Side-chain replacements in a minibinder against an Amycolatopsis protein

The target is a polyketide cyclase/dehydrase/lipid transport protein from Amycolatopsis.

Target sequence: MSASSDFAVGRPVYVVREGELDLAAPPEVAWSHVMNLTAWQNFKKFEHVSGPVGAEGELQAMLKDEPGSGKTPYFARTALLEPGKRIVWKLVREAPAPGDPALAVVDFSLTPTPEGSRFRYATFYECVTTDGDEHDWARQRDTYHGNIRTLINTVMPKLQKLVKDATA

Starting binder: MSDLEYSRQKRLFKFKVKNKNGKVITVYVDVFRFTNKRMRFSEYIIIITPRDPKDRRRNLDEVIRFFLRLRRLLRRRR

The predicted pose of the binder on its target:
């Protein structure tokens, strides 16, 4: 199932998620844990492929830990990096060329608070819907969002705990 | 289907933009916003429909630009 930069059969629908979370450490401590994606997200791998390590332009491969997901990694190119503050990835197709259209954009940021830091995230995806089925939004939302309950009840609390434990 | 509680907002916007040929075209932007303040989480479903189907566009960077404008408009209580 190779994603194409062409329009899908139905008309394109763009799904944007954004949220925020308080972390119990200042940005200079929390940042390394936010960047340690395999420790709190559903990735088997998030590993360097090419480009400057830890800098804008780096390409990394990610492979999700999902039954039946196939073996083809997605790639994430670092489009913006302000260490300790913000990172933006553009998700691209396997074996990308420079200038290939992004499949998705992921934007993480971290700002200081009196009690530690505030983690903000935004994700932008182009999705496909069945043409003429305007009531398919609830089904498509559940499909494209993945499991929101897992994100809110498991993934994000795991990040909070990871950071809290590091400062105990 | 969904057993998460959301406040819902639907807005329609009309924009004039230039295409790559310099022609000013009209696009309609439907935004469905689902917000759960307790969970500090929002989701947006965005459909961009050009008035002329020949002007249909696929550009995620443009969607992000529209989203930043739309988010400011959606946050204004007017």
């Amino acid at each position: 199932m190779s994603a194409s930069s062409d329009f899908a059969v139905g008309r394109p629908v763009y799904v944007v998620r954004e949220g925020e979370l308080d972390l119990a450490a200042p940005p200079e401590v929390a940042w390394s844990h936010v960047m340690n994606l395999t420790a709190w997200q559903n990735f088997k791998k998030f590993e360097h492929v090419s480009g400057p390590v830890g800098a804008e332009g780096e390409l990394q491969a990610m492979l999700k830990d999902e039954p039946g997901s196939g073996k083809t990694p997605y790639f994430a190119r670092t489009a913006l990096l302000e260490p300790g503050k913000r990172i933006v990835w553009k998700l691209v197709r396997e074996a990308p060329a420079p200038g290939d259209p992004a499949l998705a954009v992921v934007d993480f940021s971290l700002t200081p608070t009196p009690e530690g830091s505030r983690f903000r995230y935004a994700t932008f995806y182009e999705c496909v819907t069945t043409d003429g089925d305007e009531h398919d939004w609830a089904r498509q939302r559940d499909t494209y969002h993945g499991n929101i309950r897992t994100l809110i009840n498991t993934v994000m609390p795991k990040l909070q705990k990871l950071v809290k434990d590091a400062t105990a | 289907m969904s057993d998460l509680e959301y406040s819902r907002q639907k807005r329609l916007f009309k924009f004039k933009v230039k295409n790559k040929n310099g022609k000013v075209i009209t696009v309609y932007v439907d935004v469905f916003r689902f917000t759960n303040k307790r969970m500090r989480f929002s989701e947006y479903i965005i459909i961009i429909t050009p008035r002329d189907p020949k002007d249909r566009r696929r550009n995620l960077d443009e969607v992000i630009r529209f989203f930043l404008r739309l988010r400011r408009l959606l946050r204004r209580r007017r």

Every structure and outcome here is a computed prediction, not a laboratory measurement.

Problem: Could N59M give the binder a tighter predicted hold on the target?

Solution: Yes, a tighter hold, and this variant becomes the incumbent. Loop residue Asn59 only grazes target Tyr14, whereas Met59 makes a backbone hydrogen bond to it. Binder Arg56 also settles against target Arg11, so methionine may help by repositioning the loop.

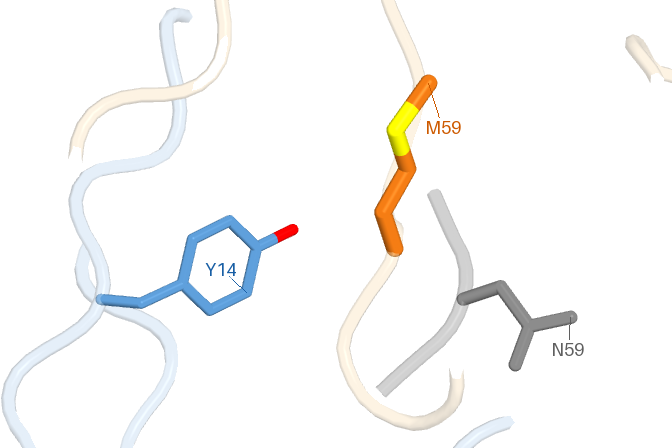
N59M beside target Tyr14, with the old side chain gray, the new one orange and target residues blue. Only one of the repeated predictions is pictured each time, with dashes for its possible hydrogen bonds; the discussion ignores those that don't recur across predictions.

Problem: Is L4V/R58F predicted to improve on the incumbent?

Solution: No, a step backward. Val4 loses leucine's faint touch on target Ile152. In the loop, Phe58 gains a backbone hydrogen bond to target Tyr14 but cannot keep arginine's salt bridge to target Glu126. The binder shifts, losing its Met59 hydrogen bond. Either replacement could be responsible.

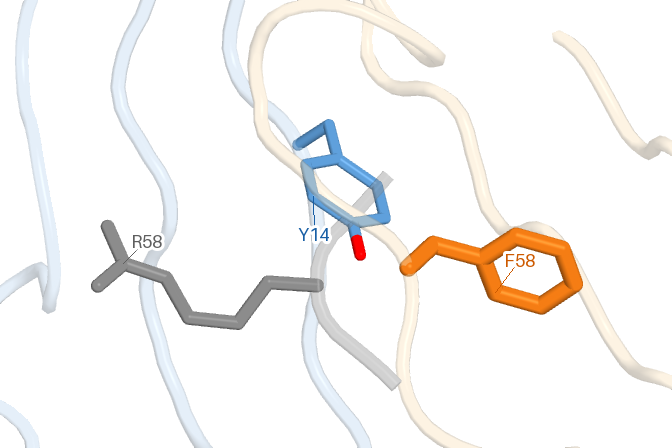
R58F near target Tyr14, with the old binder overlaid on the new pose.

Problem: Does I45V/I46L represent an improvement in modelled binding?

Solution: No, a large regression. In the binder's fourth strand, Val45 still meets target Val15 and Trp137, and Leu46 keeps the backbone pairing with target Tyr14 while adding packing. Yet the pose moves and binder Arg58 loses its salt bridge. The local contacts do not explain the drop.

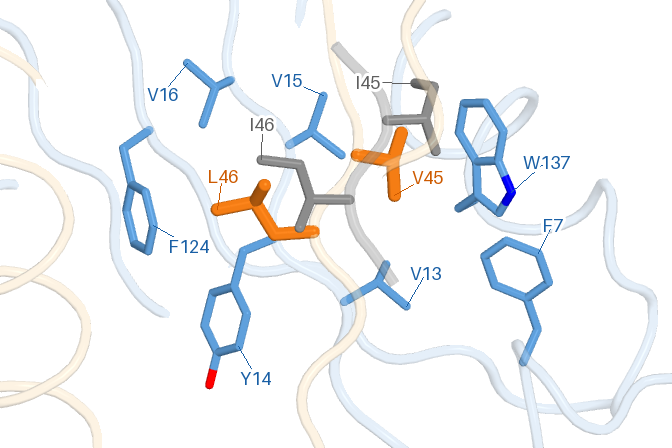
I45V/I46L among target Phe7, Tyr14, Val15 and Trp137.

Problem: Could E43R/I48T tighten the predicted hold?

Solution: No, a far looser hold, with no reliable placement of the binder. Its strand residue Glu43 forms salt bridges with target Arg17 and Arg141, while Ile48 only brushes the target. Placing arginine beside those positive charges is the likelier culprit, though it is not tested alone.

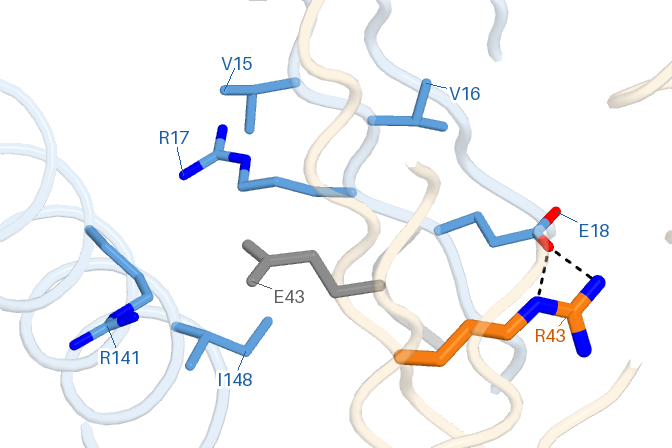
E43R near target Val15, Arg17, Arg141 and Ile148.

Problem: Is I45T expected to improve on the incumbent?

Solution: No, a long step backward. Binder Ile45 rests against target Val15 and Trp137, but Thr45 meets target Phe7 instead. The pose shifts, and binder Arg40 loses its backbone pairing with target Glu20. A smaller, polar side chain probably suits this hydrophobic patch poorly.

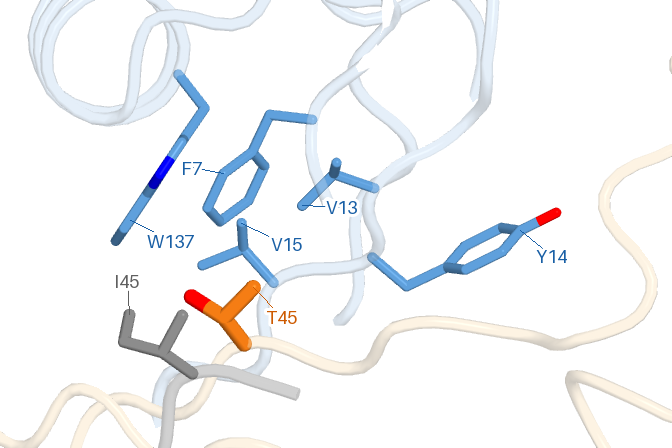
I45T with target Phe7, Val15 and Trp137.

Problem: Does R56V/L60Q improve computed binding?

Solution: No, a large regression. Loop residue Arg56 lies against target Arg11 and Pro12, while Val56 hardly reaches Pro12. Helix residue Leu60 nestles among target Tyr14, Leu103, Ala104 and Phe124, and Gln60 trades this for a hydrogen bond to target Glu126 as the binder moves. Lost packing at either position could account for the result.

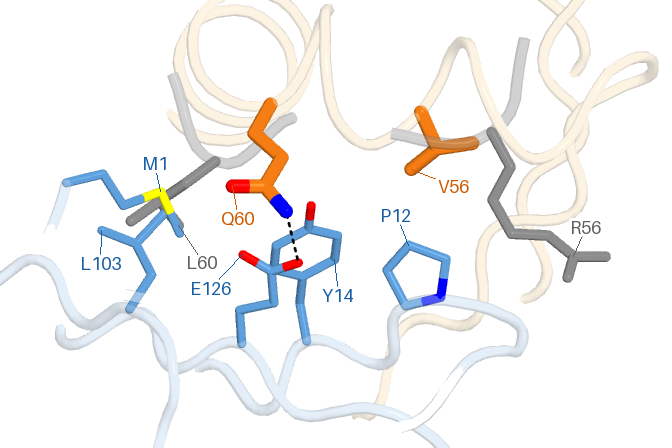
R56V/L60Q near target Pro12, Tyr14, Leu103 and Glu126, with the old binder overlaid on the new pose.

Problem: Could F41M/Y44F give a tighter modelled hold?

Solution: No, a looser hold. On the binder's strand, Met41 keeps phenylalanine's contacts with target Tyr121, Ile148, Leu151 and Ile152 but loses Arg17. Phe44 retains its packing and backbone pairing but lacks the hydroxyl for tyrosine's hydrogen bond to target Glu18. Both losses may contribute.

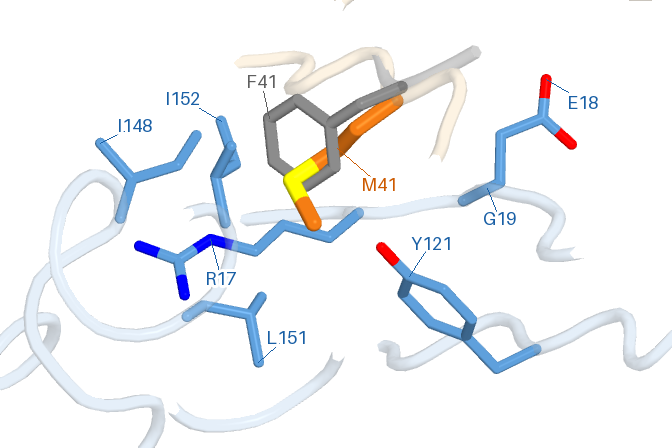
F41M among target Arg17, Tyr121, Ile148, Leu151 and Ile152.

Problem: Is F41Y/T49S predicted to outdo the incumbent?

Solution: No, it falls far behind. In a shifted pose, binder Tyr41 keeps target Ile148 and Ile152 but loses Arg17, Tyr121 and Leu151, perhaps because its hydroxyl fits this largely nonpolar pocket badly. Binder Ser49 also drops threonine's hydrogen bond to target Arg11, so the blame cannot be assigned.

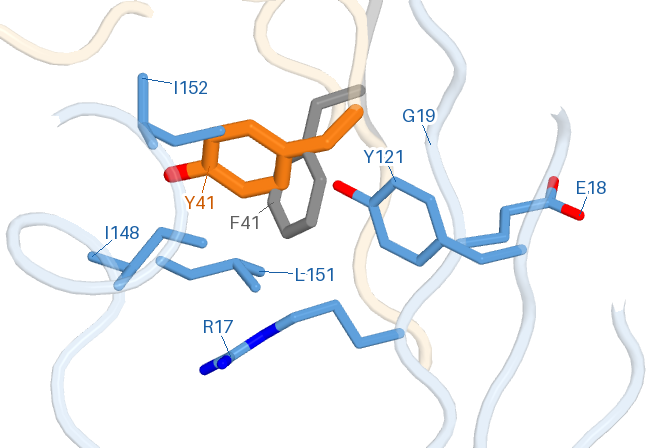
F41Y with target Arg17, Tyr121, Ile148, Leu151 and Ile152.

Problem: Does R56Y/L68P represent an improvement in predicted binding?

Solution: Yes, an improvement, and both replacements join N59M in the incumbent. Binder Tyr56 lies against target Arg11, as arginine did, and adds a hydrogen bond, plausibly helped by the removal of a like charge. Binder Arg8 gains a salt bridge to target Asp6. Helix position 68 has no lasting target contact before or after, but proline could reshape the helix, so tyrosine cannot take sole credit.

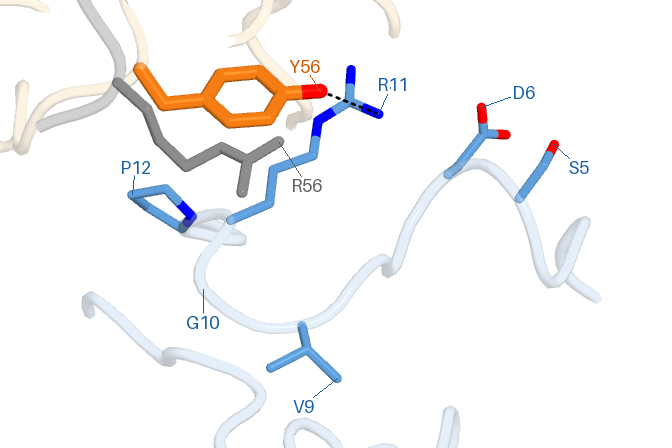
R56Y near target Asp6, Arg11 and Pro12.

Problem: Could Y56A tighten the computed hold?

Solution: No, a much looser hold. Binder Ala56 gives up tyrosine's packing and hydrogen bond with target Arg11 and merely grazes target Tyr14. The binder shifts and loses its Arg8 salt bridge. This loop position seems to need enough reach to engage Arg11.

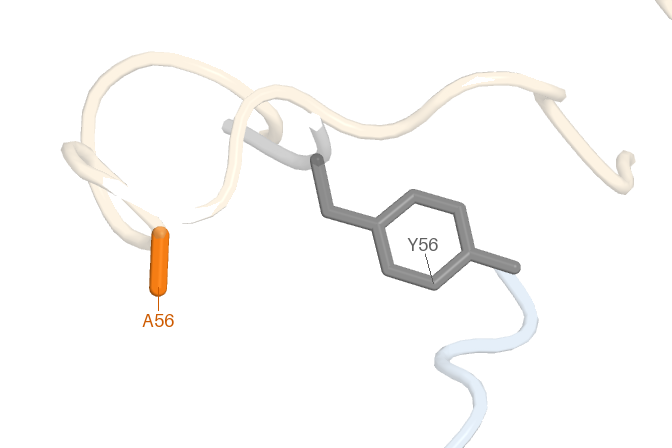
Y56A, with the old binder overlaid on the new pose and no target residue near enough to draw.

Problem: Is I45T/T49S expected to improve on the incumbent?

Solution: No, a long step backward. The incumbent's Ile45 sits against target Phe7 and Trp137, but in the altered pose Thr45 meets target Arg17. Binder Ser49 loses threonine's packing and hydrogen bond with target Arg11. The earlier I45T result suggests that this replacement alone could be enough.

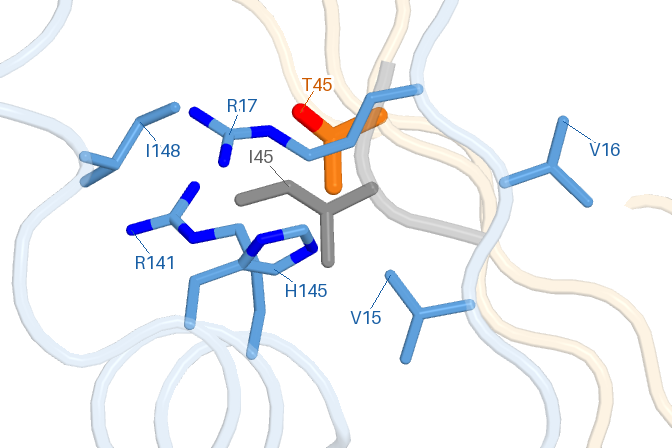
I45T near target Val15, Arg17 and Arg141, with the old binder overlaid on the new pose.

Problem: Does L74F improve modelled binding?

Solution: No, a large regression. Helix residue Leu74 has no lasting target contact, while Phe74 reaches target Phe124. The binder's Arg8 salt bridge disappears, but the contacts offer little explanation for so large a drop.

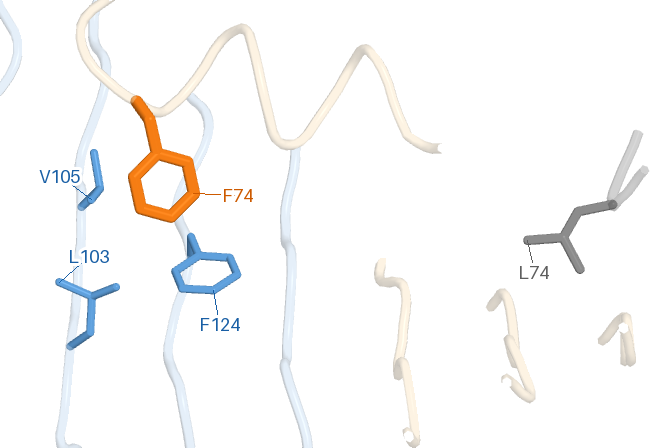
L74F near target Leu103, Val105 and Phe124.

Problem: Could I45T/R57P give a tighter predicted hold?

Solution: No, a looser hold. Binder Thr45 again leaves target Phe7 and Trp137 as the pose changes, only skimming Val15, Val16, Arg17 and Tyr144. Loop position 57 touches the target faintly as either arginine or proline. Lost hydrophobic packing at position 45 is again the likelier cause.

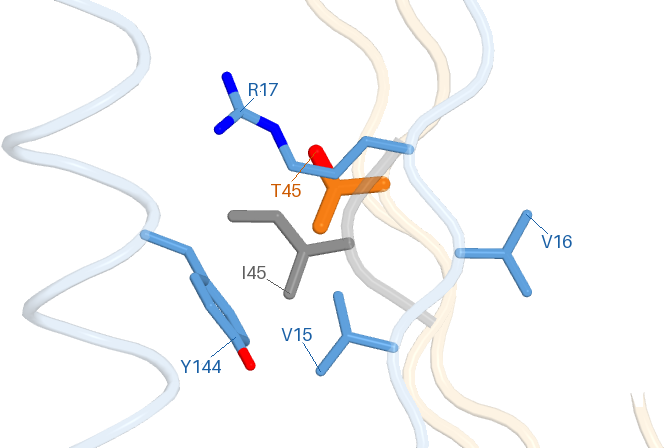
I45T near target Val15, Val16, Arg17 and Tyr144, with the old binder overlaid on the new pose.

Problem: Is R38G predicted to improve on the incumbent?

Solution: No, it falls far behind. Loop residue Arg38 has no stable target contact, and Gly38 only brushes target Glu20, Leu21 and Asp22. The binder shifts, and its Arg40 loses a salt bridge to target Asp22. Glycine may loosen the loop leading into the pairing strand.

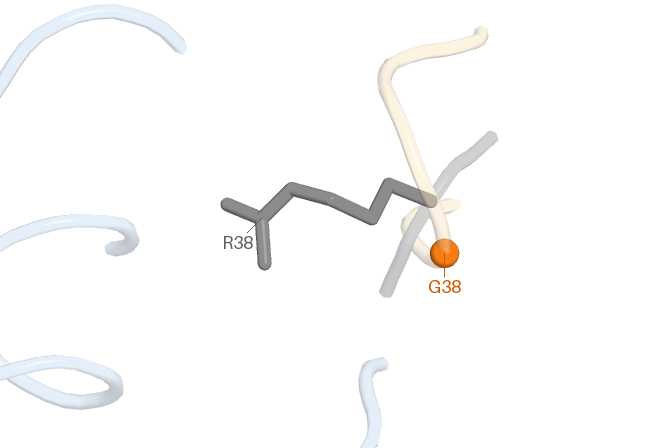
R38G, with the old binder overlaid on the new pose and no target residue near enough to draw.

Problem: Does F67V represent an improvement in computed binding?

Solution: No, a large regression. Helix residue Phe67 spans target Val16, Glu18 and Phe124, while Val67 reaches only Val16. The pose shifts and binder Thr49 loses target Arg11. Valine is probably too small to cover this face of the target's sheet.

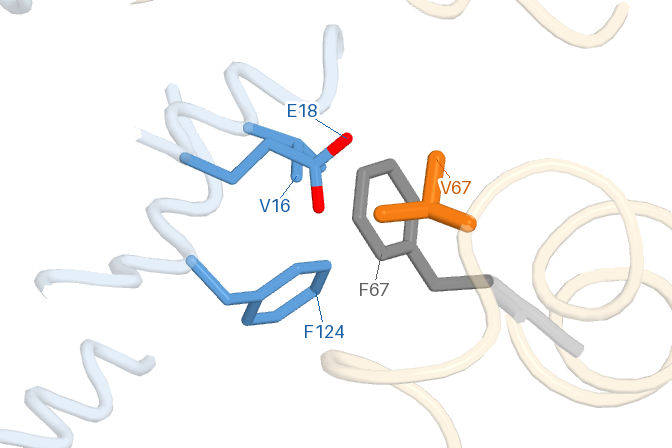
F67V with target Val16, Glu18 and Phe124.

The best design carries R56Y/N59M/L68P. It is predicted to bind far better than the starting binder, with a confidently modelled interface.

Final binder: MSDLEYSRQKRLFKFKVKNKNGKVITVYVDVFRFTNKRMRFSEYIIIITPRDPKDYRRMLDEVIRFFPRLRRLLRRRR

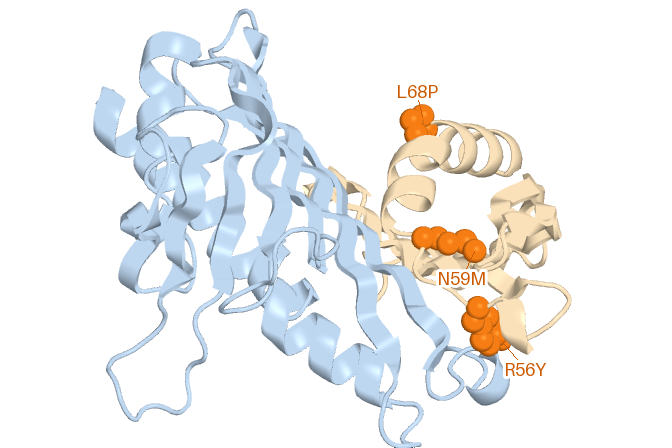
The final complex, with the target pale blue, the binder pale orange and side chains that differ from the start as orange spheres.

The predictions favor a binder strand whose residues 40, 42, 44 and 46 pair through the backbone with target Glu20, Glu18, Val16 and Tyr14. Along it, they favor Phe41 in the pocket around target Ile148, acidic Glu43 beside target Arg17 and Arg141, and hydrophobic Ile45 against target Trp137. Binder Tyr44 offers a hydrogen bond to target Glu18, as Thr49 and Tyr56 do to target Arg11.

In the loop, the predictions favor Met59 by target Tyr14 and positive Arg58 by target Glu126, followed by bulky, nonpolar Leu60 and Phe67 over target Phe124. Several of these preferences rest on paired replacements and remain tentative. The clearest choices to avoid, each tested alone, are threonine at 45, alanine at 56, valine at 67, glycine at 38 and phenylalanine at 74.